Q: The target is Alkaline shock protein 23 from Clostridia.

Target sequence: MGEGREYVSRPDEMGNIHISEDVMAVIAAAAALEVEGVGSLAANLGNDLVEMLGGKKNLAKGVRVSSNEDGSLTVDVGILVKYGYTIPEVAAKVQDAVFSSLENTSGLTPACVNVNVSGITFDRDAKRPQ

Starting minibinder sequence: SMPYFSAIIAPTRVEIEFRFEKAFVILELRKPKLDKERARRIIIHVYPLILALLKILIKNEEDPEVKRELEAIYREVARLLKEAQ

The predicted pose of the binder on its target:
Amino acid sequence: MGEGREYVSRPDEMGNIHISEDVMAVIAAAAALEVEGVGSLAANLGNDLVEMLGGKKNLAKGVRVSSNEDGSLTVDVGILVKYGYTIPEVAAKVQDAVFSSLENTSGLTPACVNVNVSGITFDRDAKRPQ
Amino acid sequence: SMPYFSAIIAPTRVEIEFRFEKAFVILELRKPKLDKERARRIIIHVYPLILALLKILIKNEEDPEVKRELEAIYREVARLLKEAQ
Repeated sequence: MGEGREYVSRPDEMGNIHISEDVMAVIAAAAALEVEGVGSLAANLGNDLVEMLGGKKNLAKGVRVSSNEDGSLTVDVGILVKYGYTIPEVAAKVQDAVFSSLENTSGLTPACVNVNVSGITFDRDAKRPQ
Repeated sequence: SMPYFSAIIAPTRVEIEFRFEKAFVILELRKPKLDKERARRIIIHVYPLILALLKILIKNEEDPEVKRELEAIYREVARLLKEAQ
């Protein structure tokens, strides 16, 4: 994540919990990757620029977490879907998984989760090797 | 770098911090006059987030020394959460 934007805050009755946007994005990315039929996360332009400048593997690849003006969160997730899976079904399951994971782990519910399917992957892992 | 976890939860001071690379979760209370029940709620609301993050970090960490340290932090945070529940 570039300079200047560091964290979101979850209100608590006695204070705020400061959670870096990177943490939220890492959690969302992991949730998306656990959905059956997701082949990989697809970097968007923002994530590509960060990796190019930083040069390191990014666990938040393909995910952008943005704070809206009212303090709510928007999460954008890019995915590639495995060959043989139904794209709308996988995208809906990713949306649900990200919503659930962020709420369960952080207590924050995004205002929306946008899933962008950029393409299909062809993967040998699902072939019956045994 | 190595992961860092520190927690002070006392009637007059609460400072909880997890940090690794660019990831952080930090709590500092403005008014830390806690009774036991409120301290317990802080743990129940904060530690699950830290554990969820640690699980992901552990799964993806390739350096065995860093991974063992992440696992040690995970066990300690998990133990403390279990005690609060």

All structures and binding effects here are computed predictions, not measurements.

What happens when the binder takes Val25 to Tyr and Ile56 to Trp?

A: The pair is predicted to be very damaging, so the starting design remains the current lead. Val25, on the binder's third strand, originally touches target Val23, while Ile56, on its first helix, meets target Val26, Ile27 and Ala30. The variant cannot be placed reliably; perhaps one or both rings are too bulky for this hydrophobic surface.

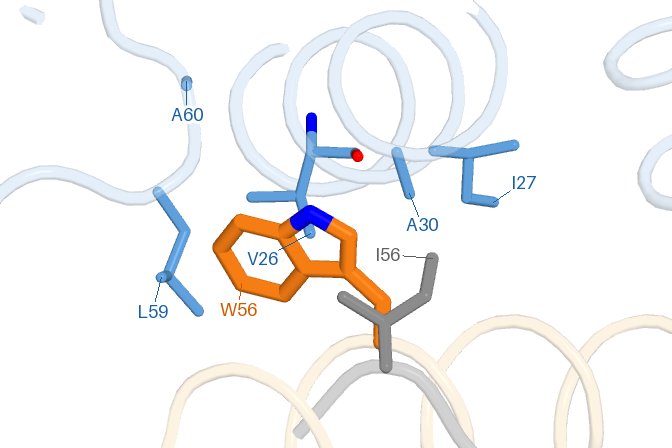
Ile56 to Trp, overlaid on the earlier pose near target Val26, Ile27 and Ala30, with the old side chain gray, the new one orange and target residues blue. Here and below, any dashes link polar atoms that lie close in one sampled model; the description keeps to bonds found in a majority of the models.

Q: What about Arg41 to Lys with Glu62 to Asp?

A: Predicted binding is stronger, and this becomes the current lead. Neither original residue has a consistent target partner. Now Asp62, in a loop, forms a salt bridge with target Lys57, and Lys41, on the first helix, grazes target Glu13 and Met14, although binder Leu34 loses Met14. The new charge pair may explain the gain, but neither mutation is tested alone.

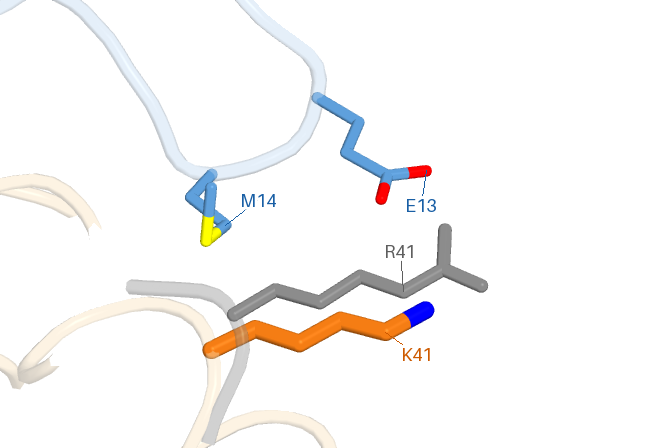
Arg41 to Lys beside target Glu13 and Met14.

Q: And Glu21 to Tyr with Phe24 to Ile?

A: The predicted effect is strongly negative. Loop position 21 trades a salt bridge with target Lys56 for contact with Leu59. On the third strand, Ile24 keeps the backbone hydrogen bonds to target Ser20, but rests against Arg5 and Tyr7, whereas phenylalanine covers Tyr7, His18 and Ser20. Losing either the charge pair or the ring could matter.

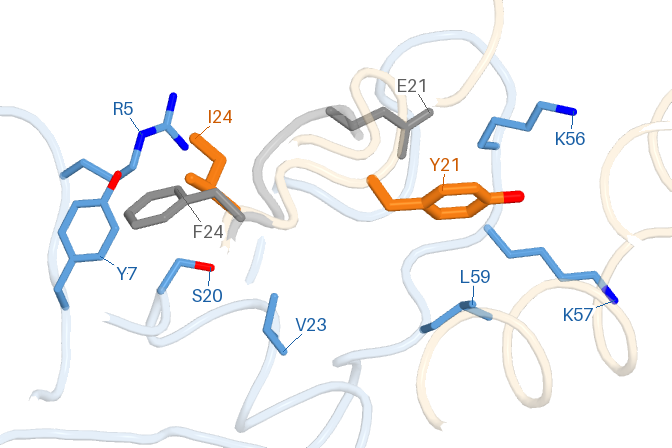
Phe24 to Ile and Glu21 to Tyr with target Arg5, Tyr7, Ser20, Lys56 and Leu59.

Q: How does Leu29 to Asn fare?

A: It is predicted to be tolerated, with little change, and is not carried forward. Leucine on the third strand touches target Met14. Asparagine keeps that contact, hydrogen bonds to the Met14 backbone and reaches Gly15. The new bond may only repay the cost of taking an amide out of water.

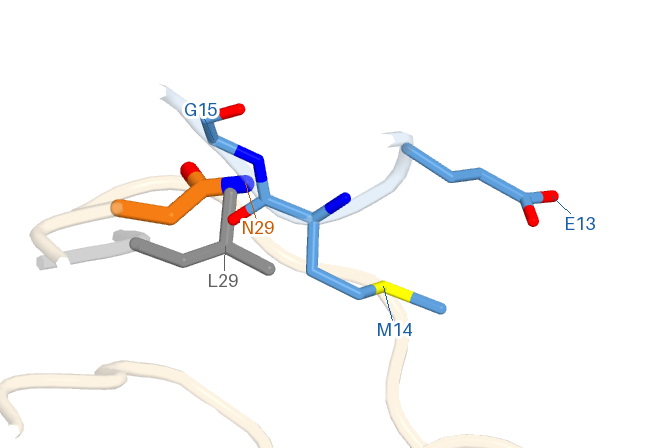
Leu29 to Asn near target Glu13, Met14 and Gly15.

Q: What does Ala23 to Ile do?

A: It is expected to reduce affinity. This third-strand alanine only brushes target Ser20, Asp22 and Val23. Isoleucine presses against Val23, but neighboring binder Lys22 loses its backbone hydrogen bond to target Ser20 and its contact with Asp22. Despite contacts gained elsewhere, the extra bulk may displace the adjoining loop.

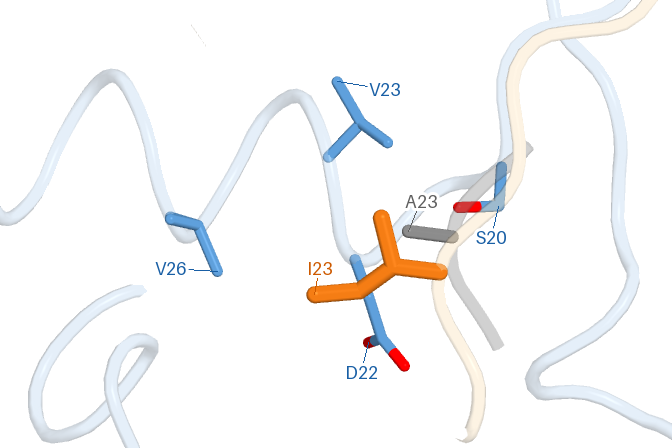
Ala23 to Ile among target Ser20, Asp22 and Val23.

Q: What about Ile42 to Tyr?

A: This is predicted to be advantageous and joins the current lead. Isoleucine, on the first helix, touches only target Met14. Tyrosine spans Asp12, Met14 and Ile17 and hydrogen bonds to Asp12, apparently suiting a patch that is partly greasy and partly polar. Binder Glu28 and Arg30 also gain backbone hydrogen bonds with target Asn16 and Met14, respectively, and binder Arg38 forms a salt bridge with Asp12.

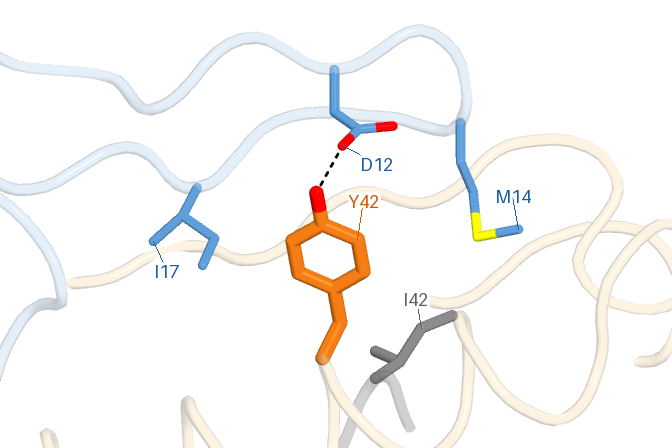
Ile42 to Tyr with target Asp12, Met14 and Ile17.

Q: How does a design with Phe24 to Arg and Leu27 to Ala compare?

A: Predicted binding is much weaker. In the current lead, these strand residues lie against the target, Phe24 at Tyr7, His18 and Ser20, and Leu27 at Ile17. No dependable arrangement emerges for the variant, so lost hydrophobic packing is only a plausible explanation.

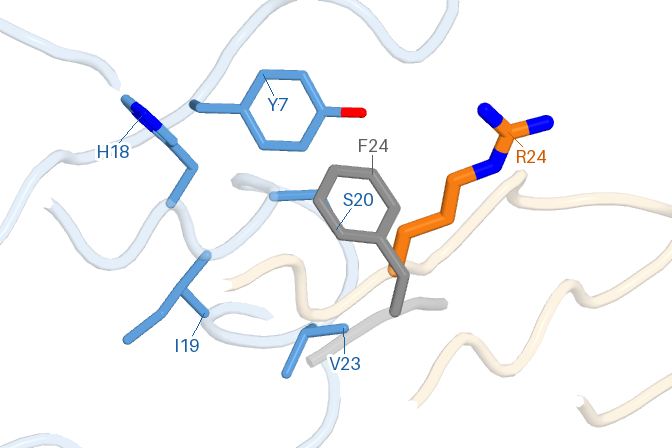
Phe24 to Arg near target Tyr7, His18 and Ser20.

Q: And Tyr42 to Phe?

A: The mutation is predicted to be harmful, so tyrosine stays. Phenylalanine still meets target Met14 and Ile17 but loses both the contact and the hydrogen bond with Asp12. Since the side chains differ only by a hydroxyl, that group probably supplies part of tyrosine's advantage.

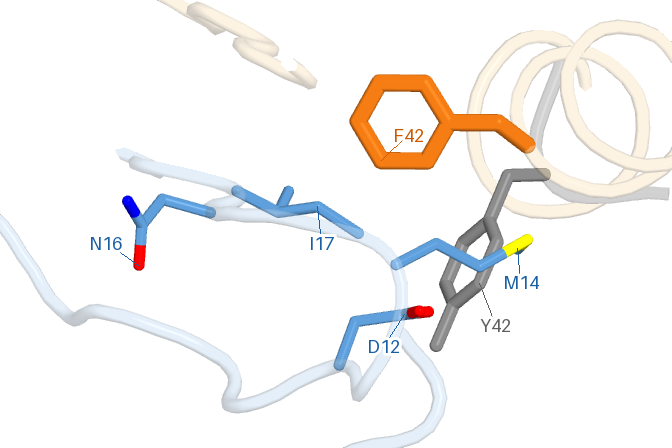
Tyr42 to Phe beside target Asp12, Met14 and Ile17.

Q: What comes of Phe24 to Asp with Leu29 to Phe?

A: Together they are expected to reduce affinity. Asp24 gains a salt bridge with target Arg5 and hydrogen bonds to Tyr7 and Ser20, but gives up the ring's packing against His18 and Ser20. Phe29 keeps target Gly15 but loses Met14, and binder Arg30 loses its backbone bond to Met14. The added polar contacts apparently cannot offset these losses.

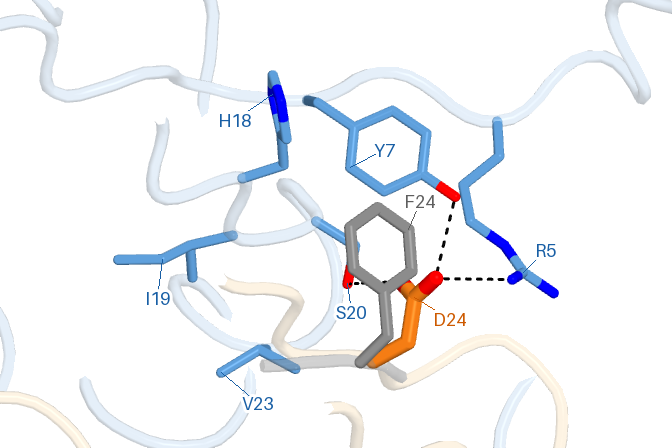
Phe24 to Asp with target Arg5, Tyr7, His18 and Ser20.

Q: What about Glu21 to Gln with Phe24 to Met?

A: This design's predicted effect is strongly negative, and its position on the target is uncertain. Glutamine lacks the charge that pairs with target Lys56, and methionine lacks the flat ring that meets Tyr7 and His18. Either difference might contribute.

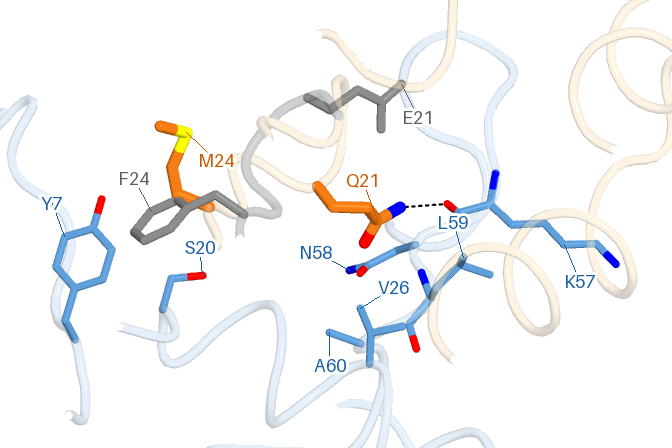
Phe24 to Met and Glu21 to Gln near target Tyr7, Ser20, Lys57 and Leu59.

Q: And Glu28 to Lys with Leu49 to Phe?

A: They are predicted to be very harmful. Strand position 28 keeps its backbone bond with target Asn16. On the first helix, Phe49 retains leucine's contacts with target Ile19, Thr105 and Ser106 and adds Val23 and Ile27, while binder Asp62 loses its salt bridge. Crowding or the charge reversal may be responsible; the contacts do not settle it.

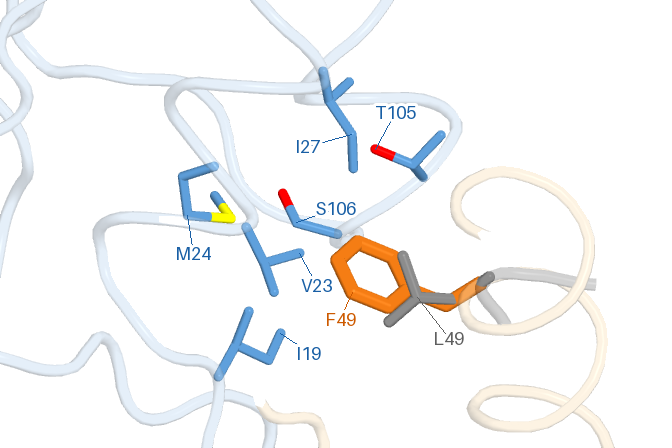
Leu49 to Phe among target Ile19, Val23, Ile27, Thr105 and Ser106.

Q: How do Val25 to Ile and Arg75 to Lys fare?

A: The pair is predicted to be helpful, and both enter the current lead. Ile25 touches target Val23, as valine does, and position 75, on the second helix, has no lasting target contact either way. Binder Tyr42 and His45 gain contact with target Arg10, with Tyr42 hydrogen bonding to its backbone. The slightly larger isoleucine may adjust the fit, though its effect is not isolated.

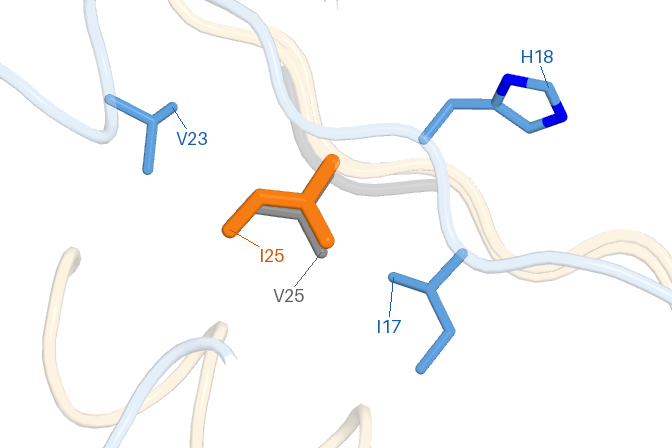
Val25 to Ile near target Ile17, His18 and Val23.

Q: What happens with Arg38 to Met and Leu53 to Gln?

A: Predicted binding is far weaker. Both lie on the first helix. Met38 loses arginine's salt bridge with target Asp12 and its contact with Met14, and binder Tyr42 lets go of target Arg10. Gln53 still meets target Val23 and Val26, but a polar amide probably suits those valines less well than leucine does.

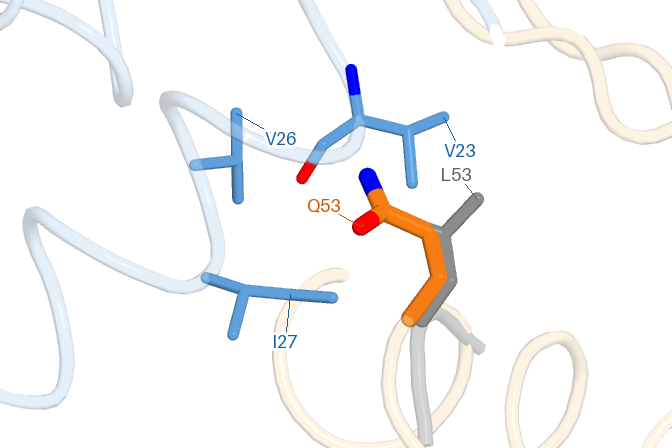
Leu53 to Gln beside target Val23, Val26 and Ile27.

Q: What does Ala23 to Arg do?

A: Its predicted effect is negative. Where alanine makes only glancing contact, arginine lies against target Asp22 and Val23 and forms a salt bridge with Asp22. However, binder Asp62 loses its bridge to target Lys57, and binder Tyr42 its bond to target Arg10. As with isoleucine, a larger residue here seems to disturb contacts elsewhere.

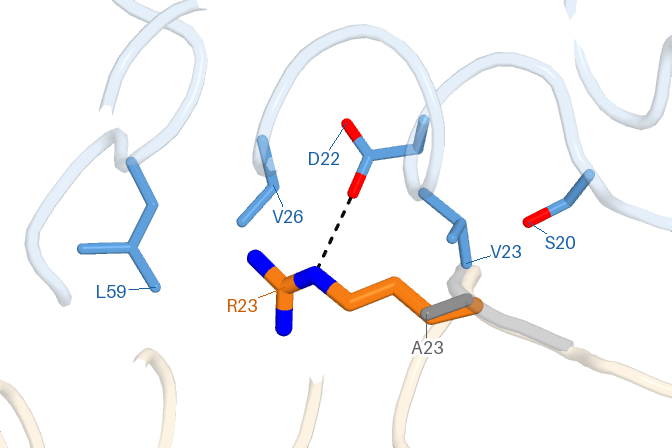
Ala23 to Arg with target Ser20, Asp22 and Val23.

Q: And Ala23 to Phe with Ile25 to Asp?

A: These are expected to reduce affinity sharply. No trustworthy bound structure is available, so the new contacts are unknown. Phenylalanine may crowd alanine's space near target Ser20 and Asp22, while aspartate would put a charge where isoleucine meets hydrophobic target Val23.

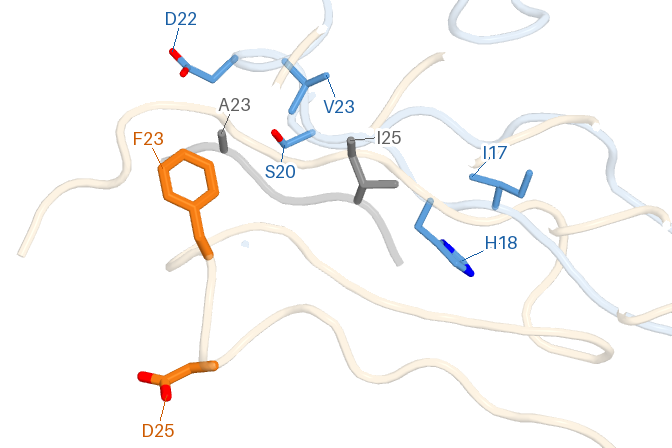
Ile25 to Asp and Ala23 to Phe, overlaid on the earlier pose near target Ile17, Ser20, Asp22 and Val23.

Q: What about Ser1 to Asn with Arg30 to Val?

A: The combination is predicted to be very damaging. Position 1, at the binder's tip, has no regular target partner before or after. On the third strand, Val30 keeps the backbone bond with target Met14 and adds packing against Met14 and Gly15. Farther away, binder Glu21 loses target Lys56, and binder Lys22 loses target Ser20 and Asp22. Those losses may matter, but the local contacts do not explain the result.

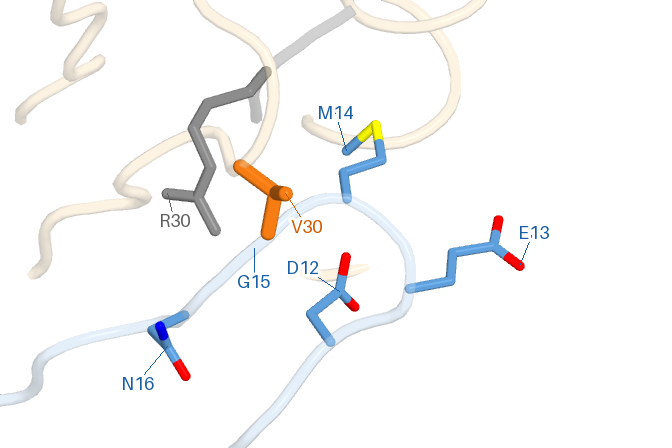
Arg30 to Val near target Met14, Gly15 and Asn16.

Q: Which design is best overall?

A: It is the one carrying Val25 to Ile, Arg41 to Lys, Ile42 to Tyr, Glu62 to Asp and Arg75 to Lys. Its predicted binding is much stronger than the starting design's, and its interface is modelled with confidence.

Its sequence: SMPYFSAIIAPTRVEIEFRFEKAFIILELRKPKLDKERARKYIIHVYPLILALLKILIKNEDDPEVKRELEAIYKEVARLLKEAQ

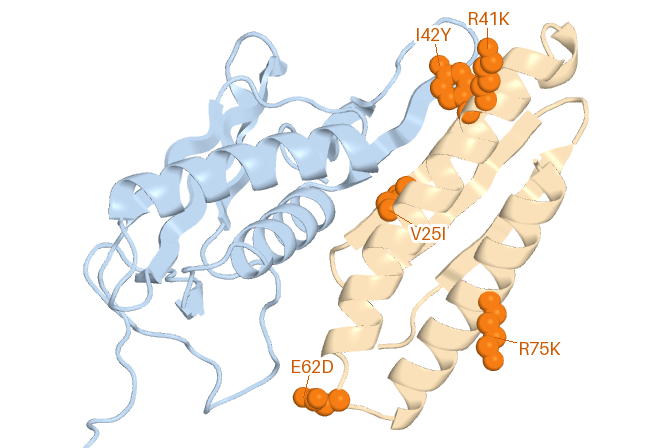
The final complex, with the target pale blue, the binder pale orange and side chains that differ from the start as orange spheres.

Q: What does this target want from a binder?

A: The predictions favor a binder strand whose backbone at positions 24, 26, 28 and 30 pairs with target Ser20, His18, Asn16 and Met14. Along it, they prefer a small Ala23, an aromatic Phe24 and an aliphatic Ile25, while position 29 accepts leucine or asparagine.

On the binder's first helix, the clearest preference is Tyr42, with a ring for target Met14 and Ile17 and a hydroxyl for Asp12. Aliphatic Leu49, Leu53 and Ile56 cover the hydrophobic surface around target Ile19, Val23, Val26 and Ile27. Charged binder residues Glu21, Arg38 and Asp62 pair with target Lys56, Asp12 and Lys57.

The predictions disfavor enlarging binder position 23 or removing the hydroxyl at 42. They also argue against replacing Phe24, putting large rings or polar groups at 25, 49, 53 or 56, and removing salt bridges, though that evidence comes from a few paired mutations. A new local contact is no assurance of stronger predicted binding when others are lost across the interface.